# Substitutions in a minibinder against a bacterial four helix bundle protein

The target was a four helix bundle protein from bacteria.

Target sequence: MAEGNDILRFEDLRAWQLGRELSKRIYALTAGEQFSRDYGLRDQVQRAAVSVMTNVSEGFERGSNKDFVRFLFISRGSVGEVRSLLYVALDQGYIDDKVFKEITAICIESSRVTWGLIKSLRKKADWVTGVKTILAGLTFGHFSLSTTLTS

Starting binder sequence: MSALERNTRRAREIVDALESSGDESGERKILRRQSEEVTRDLKKAAPKVGPEKVALVAALERAFDEFFAQ

Modelled complex:
């Protein structure tokens, strides 16, 4: 999840920090003279960029890893939406190749970091299931050890 | 309630806390210490009930060790 420091709040998550950076960059881009006049594309890419960070924070605040994973999938989908819309901005000449590559790199890293977080949370869920099976065996007495180890 | 039953309940509470918690290093350290304590207590209680319980406590210990090794 984090690189060894405490995660006390969603601002500590790399996935959230990347979403914030993406939102900041997208708002700066969409303030450009040509881009700002394309209200449809501007609004669409701004909403998608903000959704990257807000889905991370909303999932975090839900308090369960199952809900967190669900919101992280939505966040990652919004990263893909931004990435696609950058091609439209490039084709219209609103941004150049350098800017396109820079923002695309942020999208790629955001997607990778978010996927790593999803995988970590899913591994935790699998661990919980296996341990609860062991605990049931300690409680009830009809437990097979081989069943526990294969989960 | 037997010692095995009480300590199985303690272990379940630790697992529930691990499931619902973030990866905060302070809370993680507390839960790790608690898991070591409950495992020691389960190792004392399980032989008095039977060898199947001893094997399950060993599996539980391995599961906690795997969690905290990450």
């Amino acid at each position: 999840m984090a690189e060894g420091n405490d995660i006390l709040r969603f601002e500590d998550l790399r996935a959230w920090q990347l979403g914030r950076e993406l939102s900041k960059r997208i708002y700066a881009l969409t303030a450009g003279e040509q881009f700002s006049r394309d209200y449809g594309l501007r609004d669409q890419v701004q909403r998608a960029a903000v959704s990257v960070m807000t889905n991370v924070s909303e999932g975090f605040e839900r308090g369960s890893n199952k809900d967190f994973v669900r919101f992280l999938f939505i966040s990652r989908g919004s990263v893909g939406e931004v990435r696609s819309l950058l091609y439209v901005a490039l084709d219209q000449g609103y941004i150049d190749d350098k800017v396109f590559k820079e923002i695309t790199a942020i999208c790629i890293e955001s997607s990778r970091v978010t996927w790593g977080l999803i995988k970590s949370l899913r591994k935790k869920a699998d661990w919980v299931t296996g341990v609860k099976t062991i605990l049931a065996g300690l409680t009830f007495g009809h437990f097979s050890l081989s069943t526990t180890l294969t989960s | 309630m037997s010692a095995l039953e009480r300590n199985t309940r303690r272990a379940r509470e630790i697992v529930d806390a691990l499931e619902s918690s973030g990866d905060e290093s302070g809370e993680r350290k507390i839960l790790r210490r608690q898991s070591e304590e409950v495992t020691r207590d389960l190792k004392k209680a399980a032989p008095k009930v039977g060898p199947e319980k001893v094997a399950l406590v060993a599996a539980l210990e391995r599961a906690f060790d795997e969690f905290f090794a990450q």

All structures and binding outcomes here were predicted from modelled interfaces rather than measured.

## The binder's helices and the target's hydrophobic surface

The first design placed glycine in place of Ala11, glutamine in place of Glu24 and threonine in place of Val57. Predicted affinity was essentially unchanged, so the starting design remained the best so far. Gln24, in the binder's loop, gained contact with target Leu8, while Thr57, in the third helix, drew back from target Leu138.

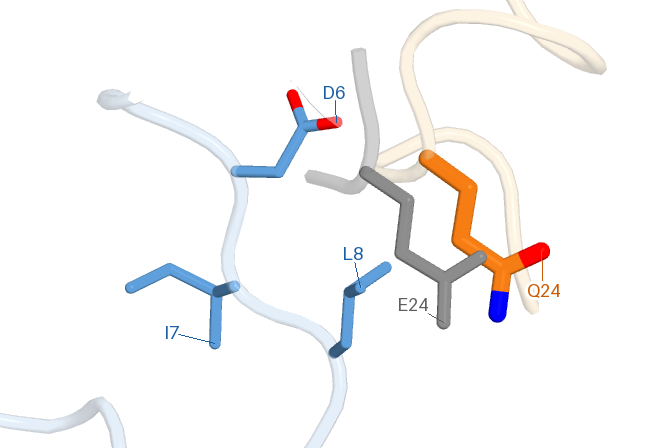
Glutamine in place of Glu24 near target Asp6, Ile7 and Leu8, with the old side chain gray, the new orange and the target blue. Dashes in these pictures mark polar contacts in a single prediction; the text counts only contacts that most of the models share.

With asparagine in place of both Ser25 and Ala59, and lysine in place of Leu60, predicted affinity fell sharply. No reliable binding arrangement emerged. Ala59 and Leu60 had rested against target Ile134 and Leu135, a hydrophobic surface that probably accommodated polar replacements poorly.

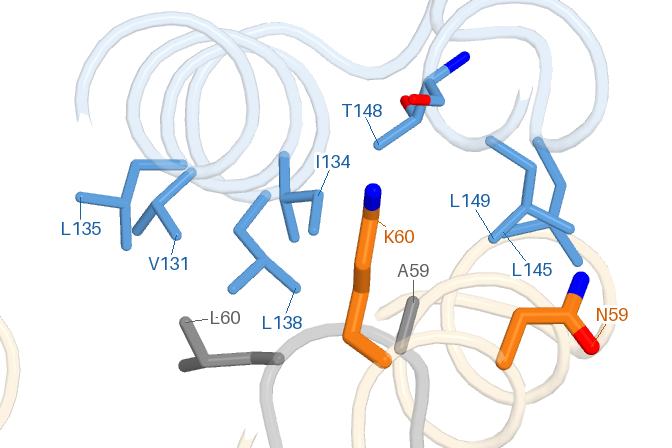
Lysine in place of Leu60 and asparagine in place of Ala59, overlaid on the earlier pose near target Ile134 and Leu135.

Tryptophan in place of Ala11 and leucine in place of Phe67 scored far below the best design so far, again without a dependable placement. Tryptophan may have crowded the first helix near target Leu135, or leucine may have inadequately replaced the ring lying against target Lys124 and Trp127.

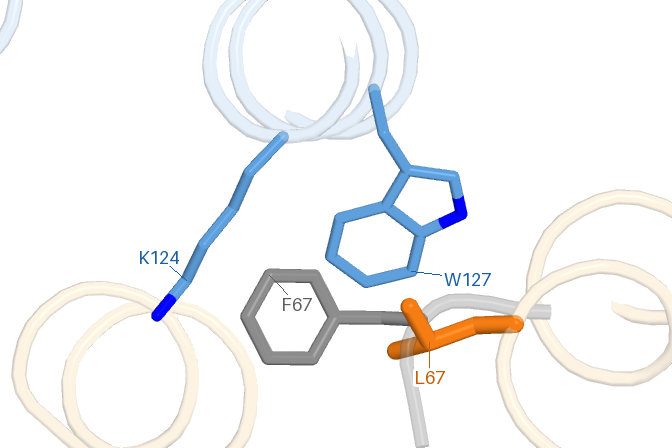
Leucine in place of Phe67 beside target Lys124 and Trp127.

Tyrosine in place of Glu19, glutamine in place of Ser25 and phenylalanine in place of Leu56 left predicted affinity level. Tyr19, in the first helix, exchanged a salt bridge to target Lys132 for broader packing, which possibly compensated. Phe56 reached target Ser144 and Leu145 without evident net benefit.

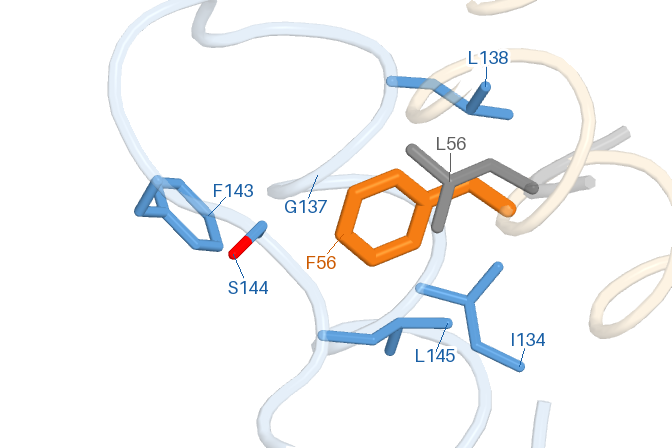
Phenylalanine in place of Leu56 near target Ile134, Leu138, Ser144 and Leu145.

## The first helix and the adjoining loop

Lysine in place of Arg12 and glutamate in place of Gln70 also made little difference to the modelled interaction. Lys12 preserved the hydrogen bond to target Thr139. The terminal Glu70 formed a salt bridge with target Lys123, but binder Asp16 lost its bridge to target Lys132.

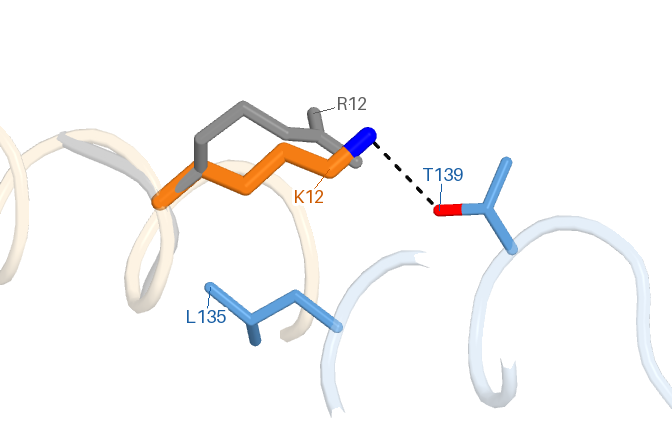
Lysine in place of Arg12 beside target Leu135 and Thr139.

With leucine in place of both Arg12 and Gly22, and alanine in place of Glu52, predicted affinity rose, and this became the best design so far. Leu12 gave up the hydrogen bond to target Thr139 and lay against target Lys132 and Leu135. In the loop, Leu22 reached target Ile7 and Phe60, where glycine had made no lasting contact. This added hydrophobic packing was a plausible cause, as Ala52 stayed clear of the target.

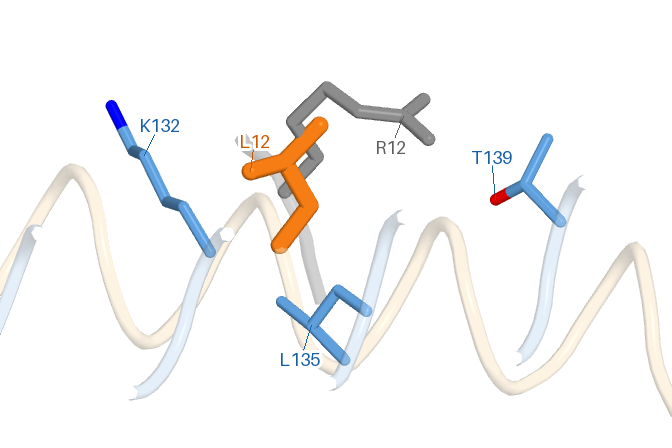
Leucine in place of Arg12 near target Lys132, Leu135 and Thr139.

Phenylalanine in place of Leu4, lysine in place of Leu12 and alanine in place of Leu56 scored level with the new best. Phe4 settled against target Leu138, Lys12 restored the bond to target Thr139, and Ala56 lost target Ile134 and Gly137. Leucine was thus apparently dispensable at both 12 and 56.

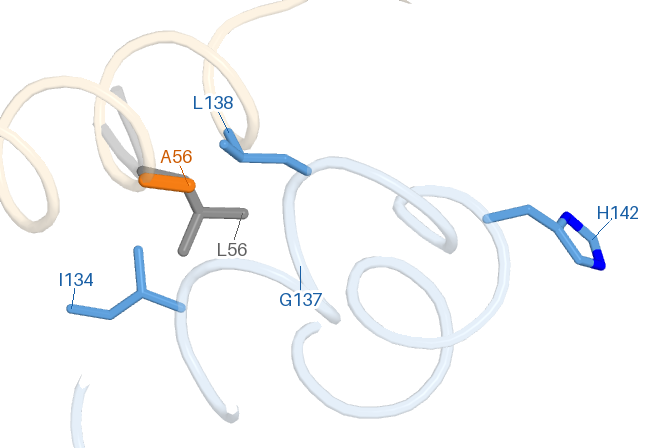
Alanine in place of Leu56 near target Ile134, Gly137 and Leu138.

Asparagine in place of Glu24 and glycine in place of Ala63 strengthened the modelled interaction, and both were carried forward. Asn24 packed against target Leu8, and binder Asp23 gained contact with target Ile7. Gly63 kept its backbone hydrogen bond to target Trp127 while binder Leu60 reached target Val131, perhaps because removing a methyl group let the third helix sit closer.

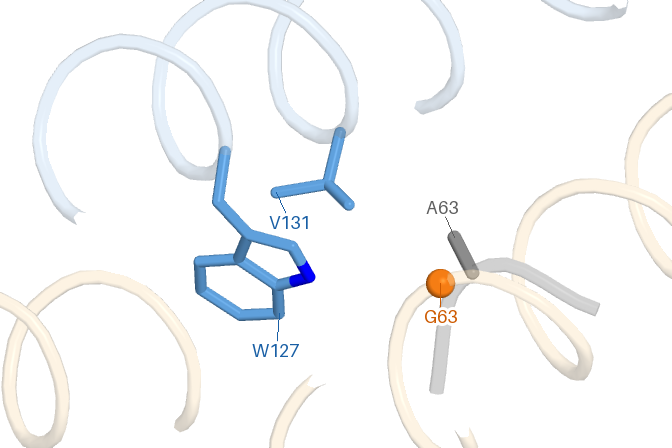
Glycine in place of Ala63 beside target Trp127 and Val131.

## Around target Val131, Ile134 and Leu135

Lysine in place of Thr8, tyrosine in place of Glu19 and serine in place of Leu60 lowered predicted affinity greatly. The binder could not be placed with confidence. Since Tyr19 had been tolerated earlier, the likelier causes were the polar replacements at 8 and 60, both facing target Leu135.

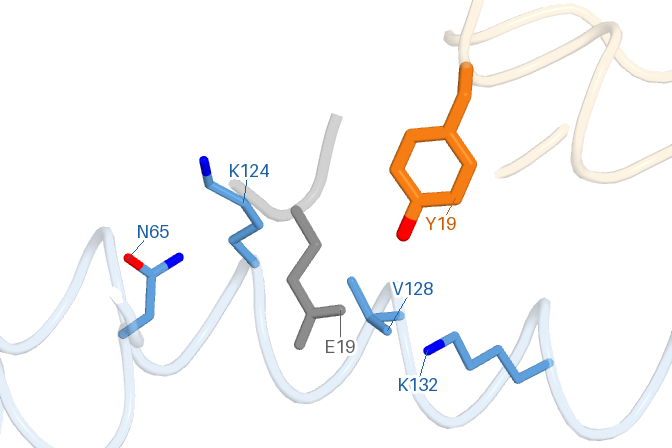
Tyrosine in place of Glu19, overlaid on the earlier pose near target Asn65, Lys124, Val128 and Lys132.

Isoleucine in place of Leu22, alanine in place of Leu56 and phenylalanine in place of Leu60 scored far below the best design so far. Ile22 and Phe60 retained their predecessors' partners, but binder Val15 lost target Val131, and Glu19 its salt bridge. The larger ring at 60 may have displaced its neighbours, suggesting that shape mattered alongside hydrophobicity.

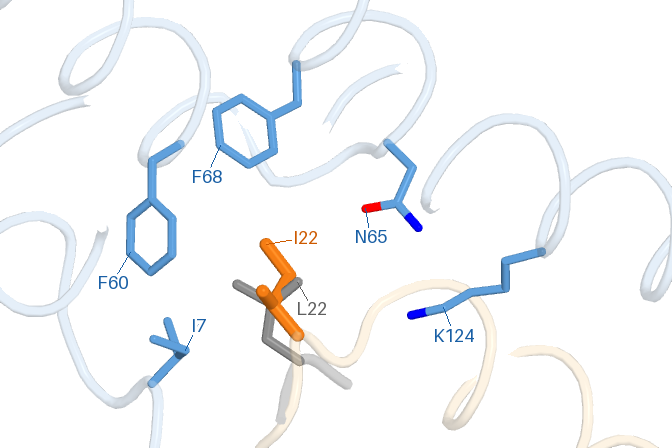
Isoleucine in place of Leu22 near target Ile7, Phe60 and Phe68.

The modelled interaction weakened with serine in place of Lys53, tyrosine in place of Leu56 and glutamine in place of Leu60. Ser53 lost the hydrogen bonding that the long lysine had made to the backbone of target Gly137 and Leu138. The polar Gln60 lost target Val131, and the Glu19 salt bridge disappeared, while Tyr56 kept leucine's contacts.

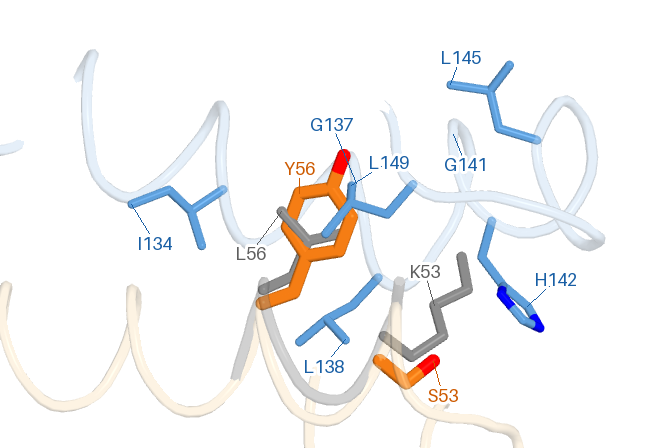
Tyrosine in place of Leu56 and serine in place of Lys53 near target Ile134, Gly137 and Leu138.

Valine in place of Thr8, tryptophan in place of Leu12 and valine in place of Ala59 left predicted affinity about the same. Each retained its partners among target Lys132, Ile134, Leu135 and Leu138, suggesting that these positions had room for other nonpolar side chains.

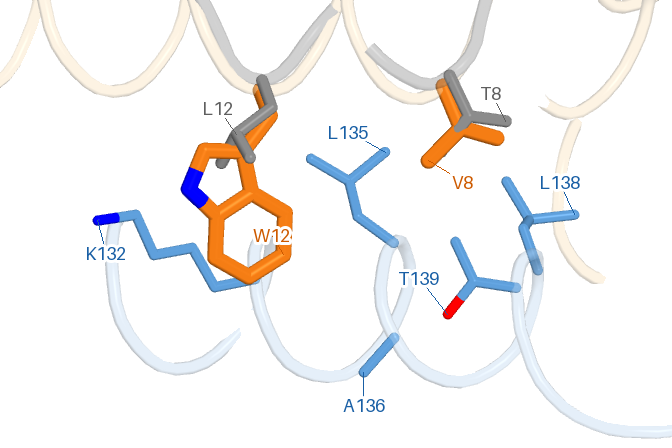
Valine in place of Thr8 and tryptophan in place of Leu12 near target Lys132, Leu135 and Leu138.

## Around target Lys124 and Lys132

Predicted affinity was lower with phenylalanine in place of Leu18 and glutamine in place of Ser21, where the first helix met the loop. Both retained backbone hydrogen bonds to target Lys124, and Phe18 still touched target Trp127. Binder Asp23 and Leu60 lost packing, perhaps through crowding, but the contacts offered no clear explanation.

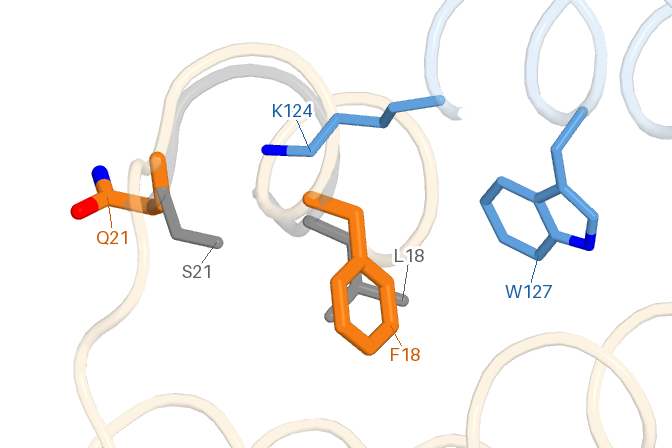
Phenylalanine in place of Leu18 and glutamine in place of Ser21 beside target Lys124 and Trp127.

Valine in place of Glu19 and glycine in place of Ala59 made the modelled interaction much weaker. Val19 lost the salt bridge to target Lys132 and the backbone bond to target Asn65, without tyrosine's broad packing to compensate. Gly59 only grazed target Ile134, and binder Asp23 detached from target Ile7.

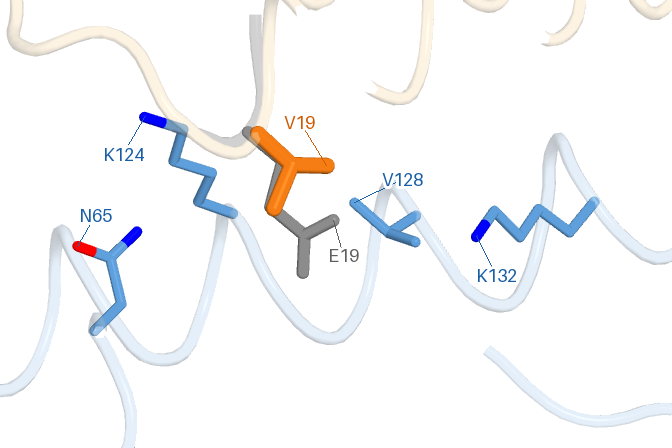
Valine in place of Glu19 near target Asn65, Lys124, Val128 and Lys132.

Glutamine in place of Glu19 and arginine in place of Phe67 scored below the best design so far. Gln19 reduced the salt bridge with target Lys132 to a hydrogen bond, and Arg67 brought positive charge close to target Lys124. Either change could have suited this lysine-rich surface poorly.

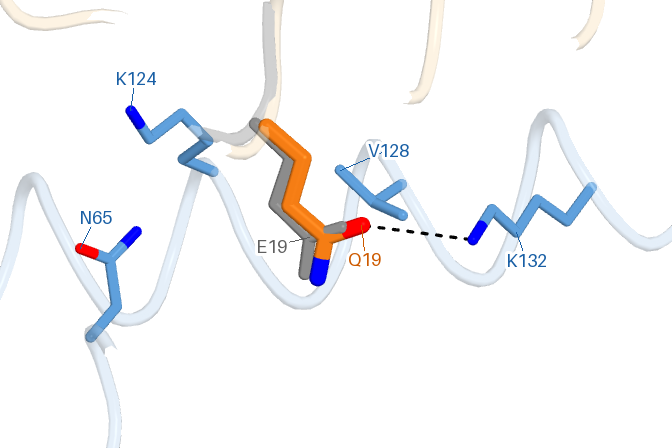
Glutamine in place of Glu19 near target Asn65, Lys124, Val128 and Lys132.

## The binder's loop and the target's amino terminus

With serine in place of Asp23, leucine in place of Glu27 and arginine in place of Glu36, predicted affinity rose, making this the best design so far. Ser23 kept its contacts with target Ile7 and added a hydrogen bond to the backbone of target Asn5. Neither second-helix substitution made lasting target contact, although removing acidic groups may have eased repulsion from the target's acidic amino terminus.

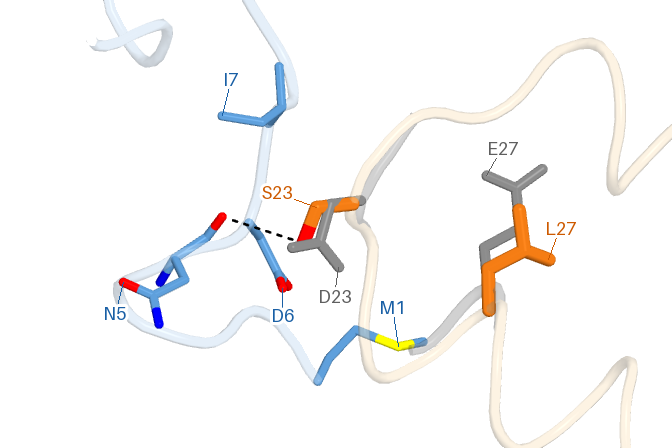
Serine in place of Asp23 and leucine in place of Glu27, with target Asn5, Asp6 and Ile7.

Methionine in place of Leu12, arginine in place of Ser23 and phenylalanine in place of Gln70 scored about the same. Met12 and Phe70 kept their predecessors' partners. Arg23 preserved the hydrogen bonds to target Asn5 and Ile7, while its packing shifted to target Gly4 and Asp6.

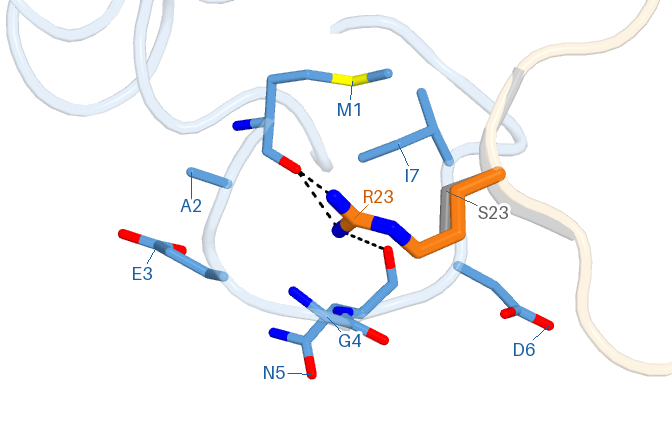
Arginine in place of Ser23 along target Gly4, Asn5, Asp6 and Ile7.

Alanine in place of Val15, tyrosine in place of Glu19 and alanine in place of Ser23 left predicted affinity similar. Ala15 touched only target Trp127, and Ala23 kept only its backbone bond to target Ile7. Tyr19 spread across target Asn65, Lys124, Ala125 and Val128, possibly offsetting those losses.

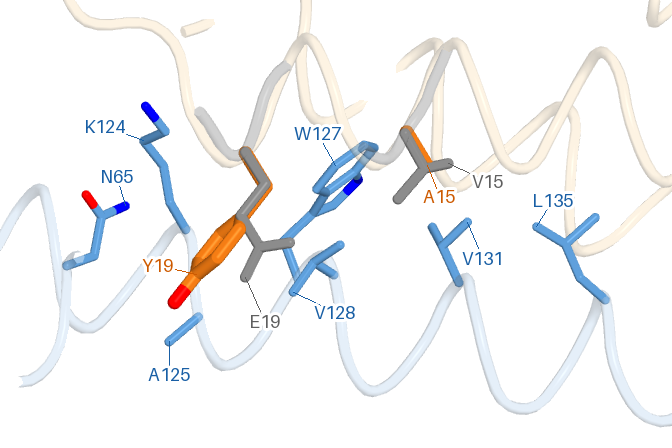
Tyrosine in place of Glu19 and alanine in place of Val15 near target Asn65, Lys124, Trp127 and Val128.

## The interface as a whole

The best design overall carried Leu12, Leu22, Ser23, Asn24, Leu27, Arg36, Ala52 and Gly63. It had a confidently modelled interface and a far higher predicted affinity than the starting design.

Final binder sequence: MSALERNTRRALEIVDALESSLSNSGLRKILRRQSREVTRDLKKAAPKVGPAKVALVAALERGFDEFFAQ

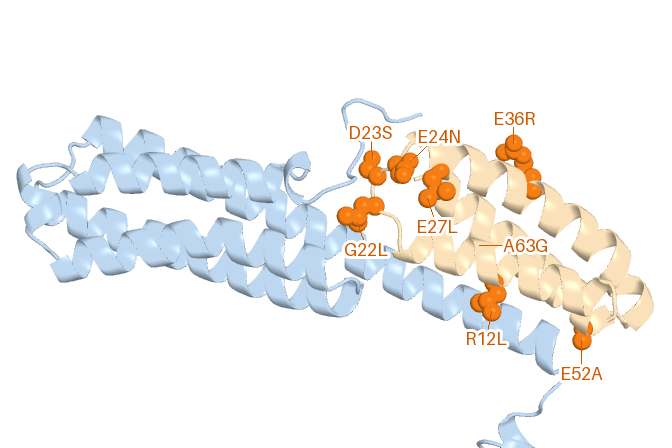
The final complex, with the target pale blue, the binder pale orange and substituted side chains as orange spheres.

Because substitutions came in groups, individual preferences remained inferences. The predictions favored nonpolar cover of the target surface from Trp127 to Leu138, supplied by binder Val15, Leu18, Leu56, Leu60, Phe64 and Phe67, with alanine or valine at 59 and glycine at 63. Every design that replaced Leu60 or Phe67 scored lower, whereas positions 12, 56 and 70 tolerated varied side chains.

Around this core, the predictions favored Lys53 reaching the target backbone, and either glutamate at 19 pairing with target Lys132 or tyrosine packing broadly. In the loop, they favored Leu22 against target Ile7 and Phe60, followed by non-acidic residues at 23 and 24. They argued against polar residues at 59 and 60, positive charge at 8 or 67, and added bulk at 11, 18, 21 or 60.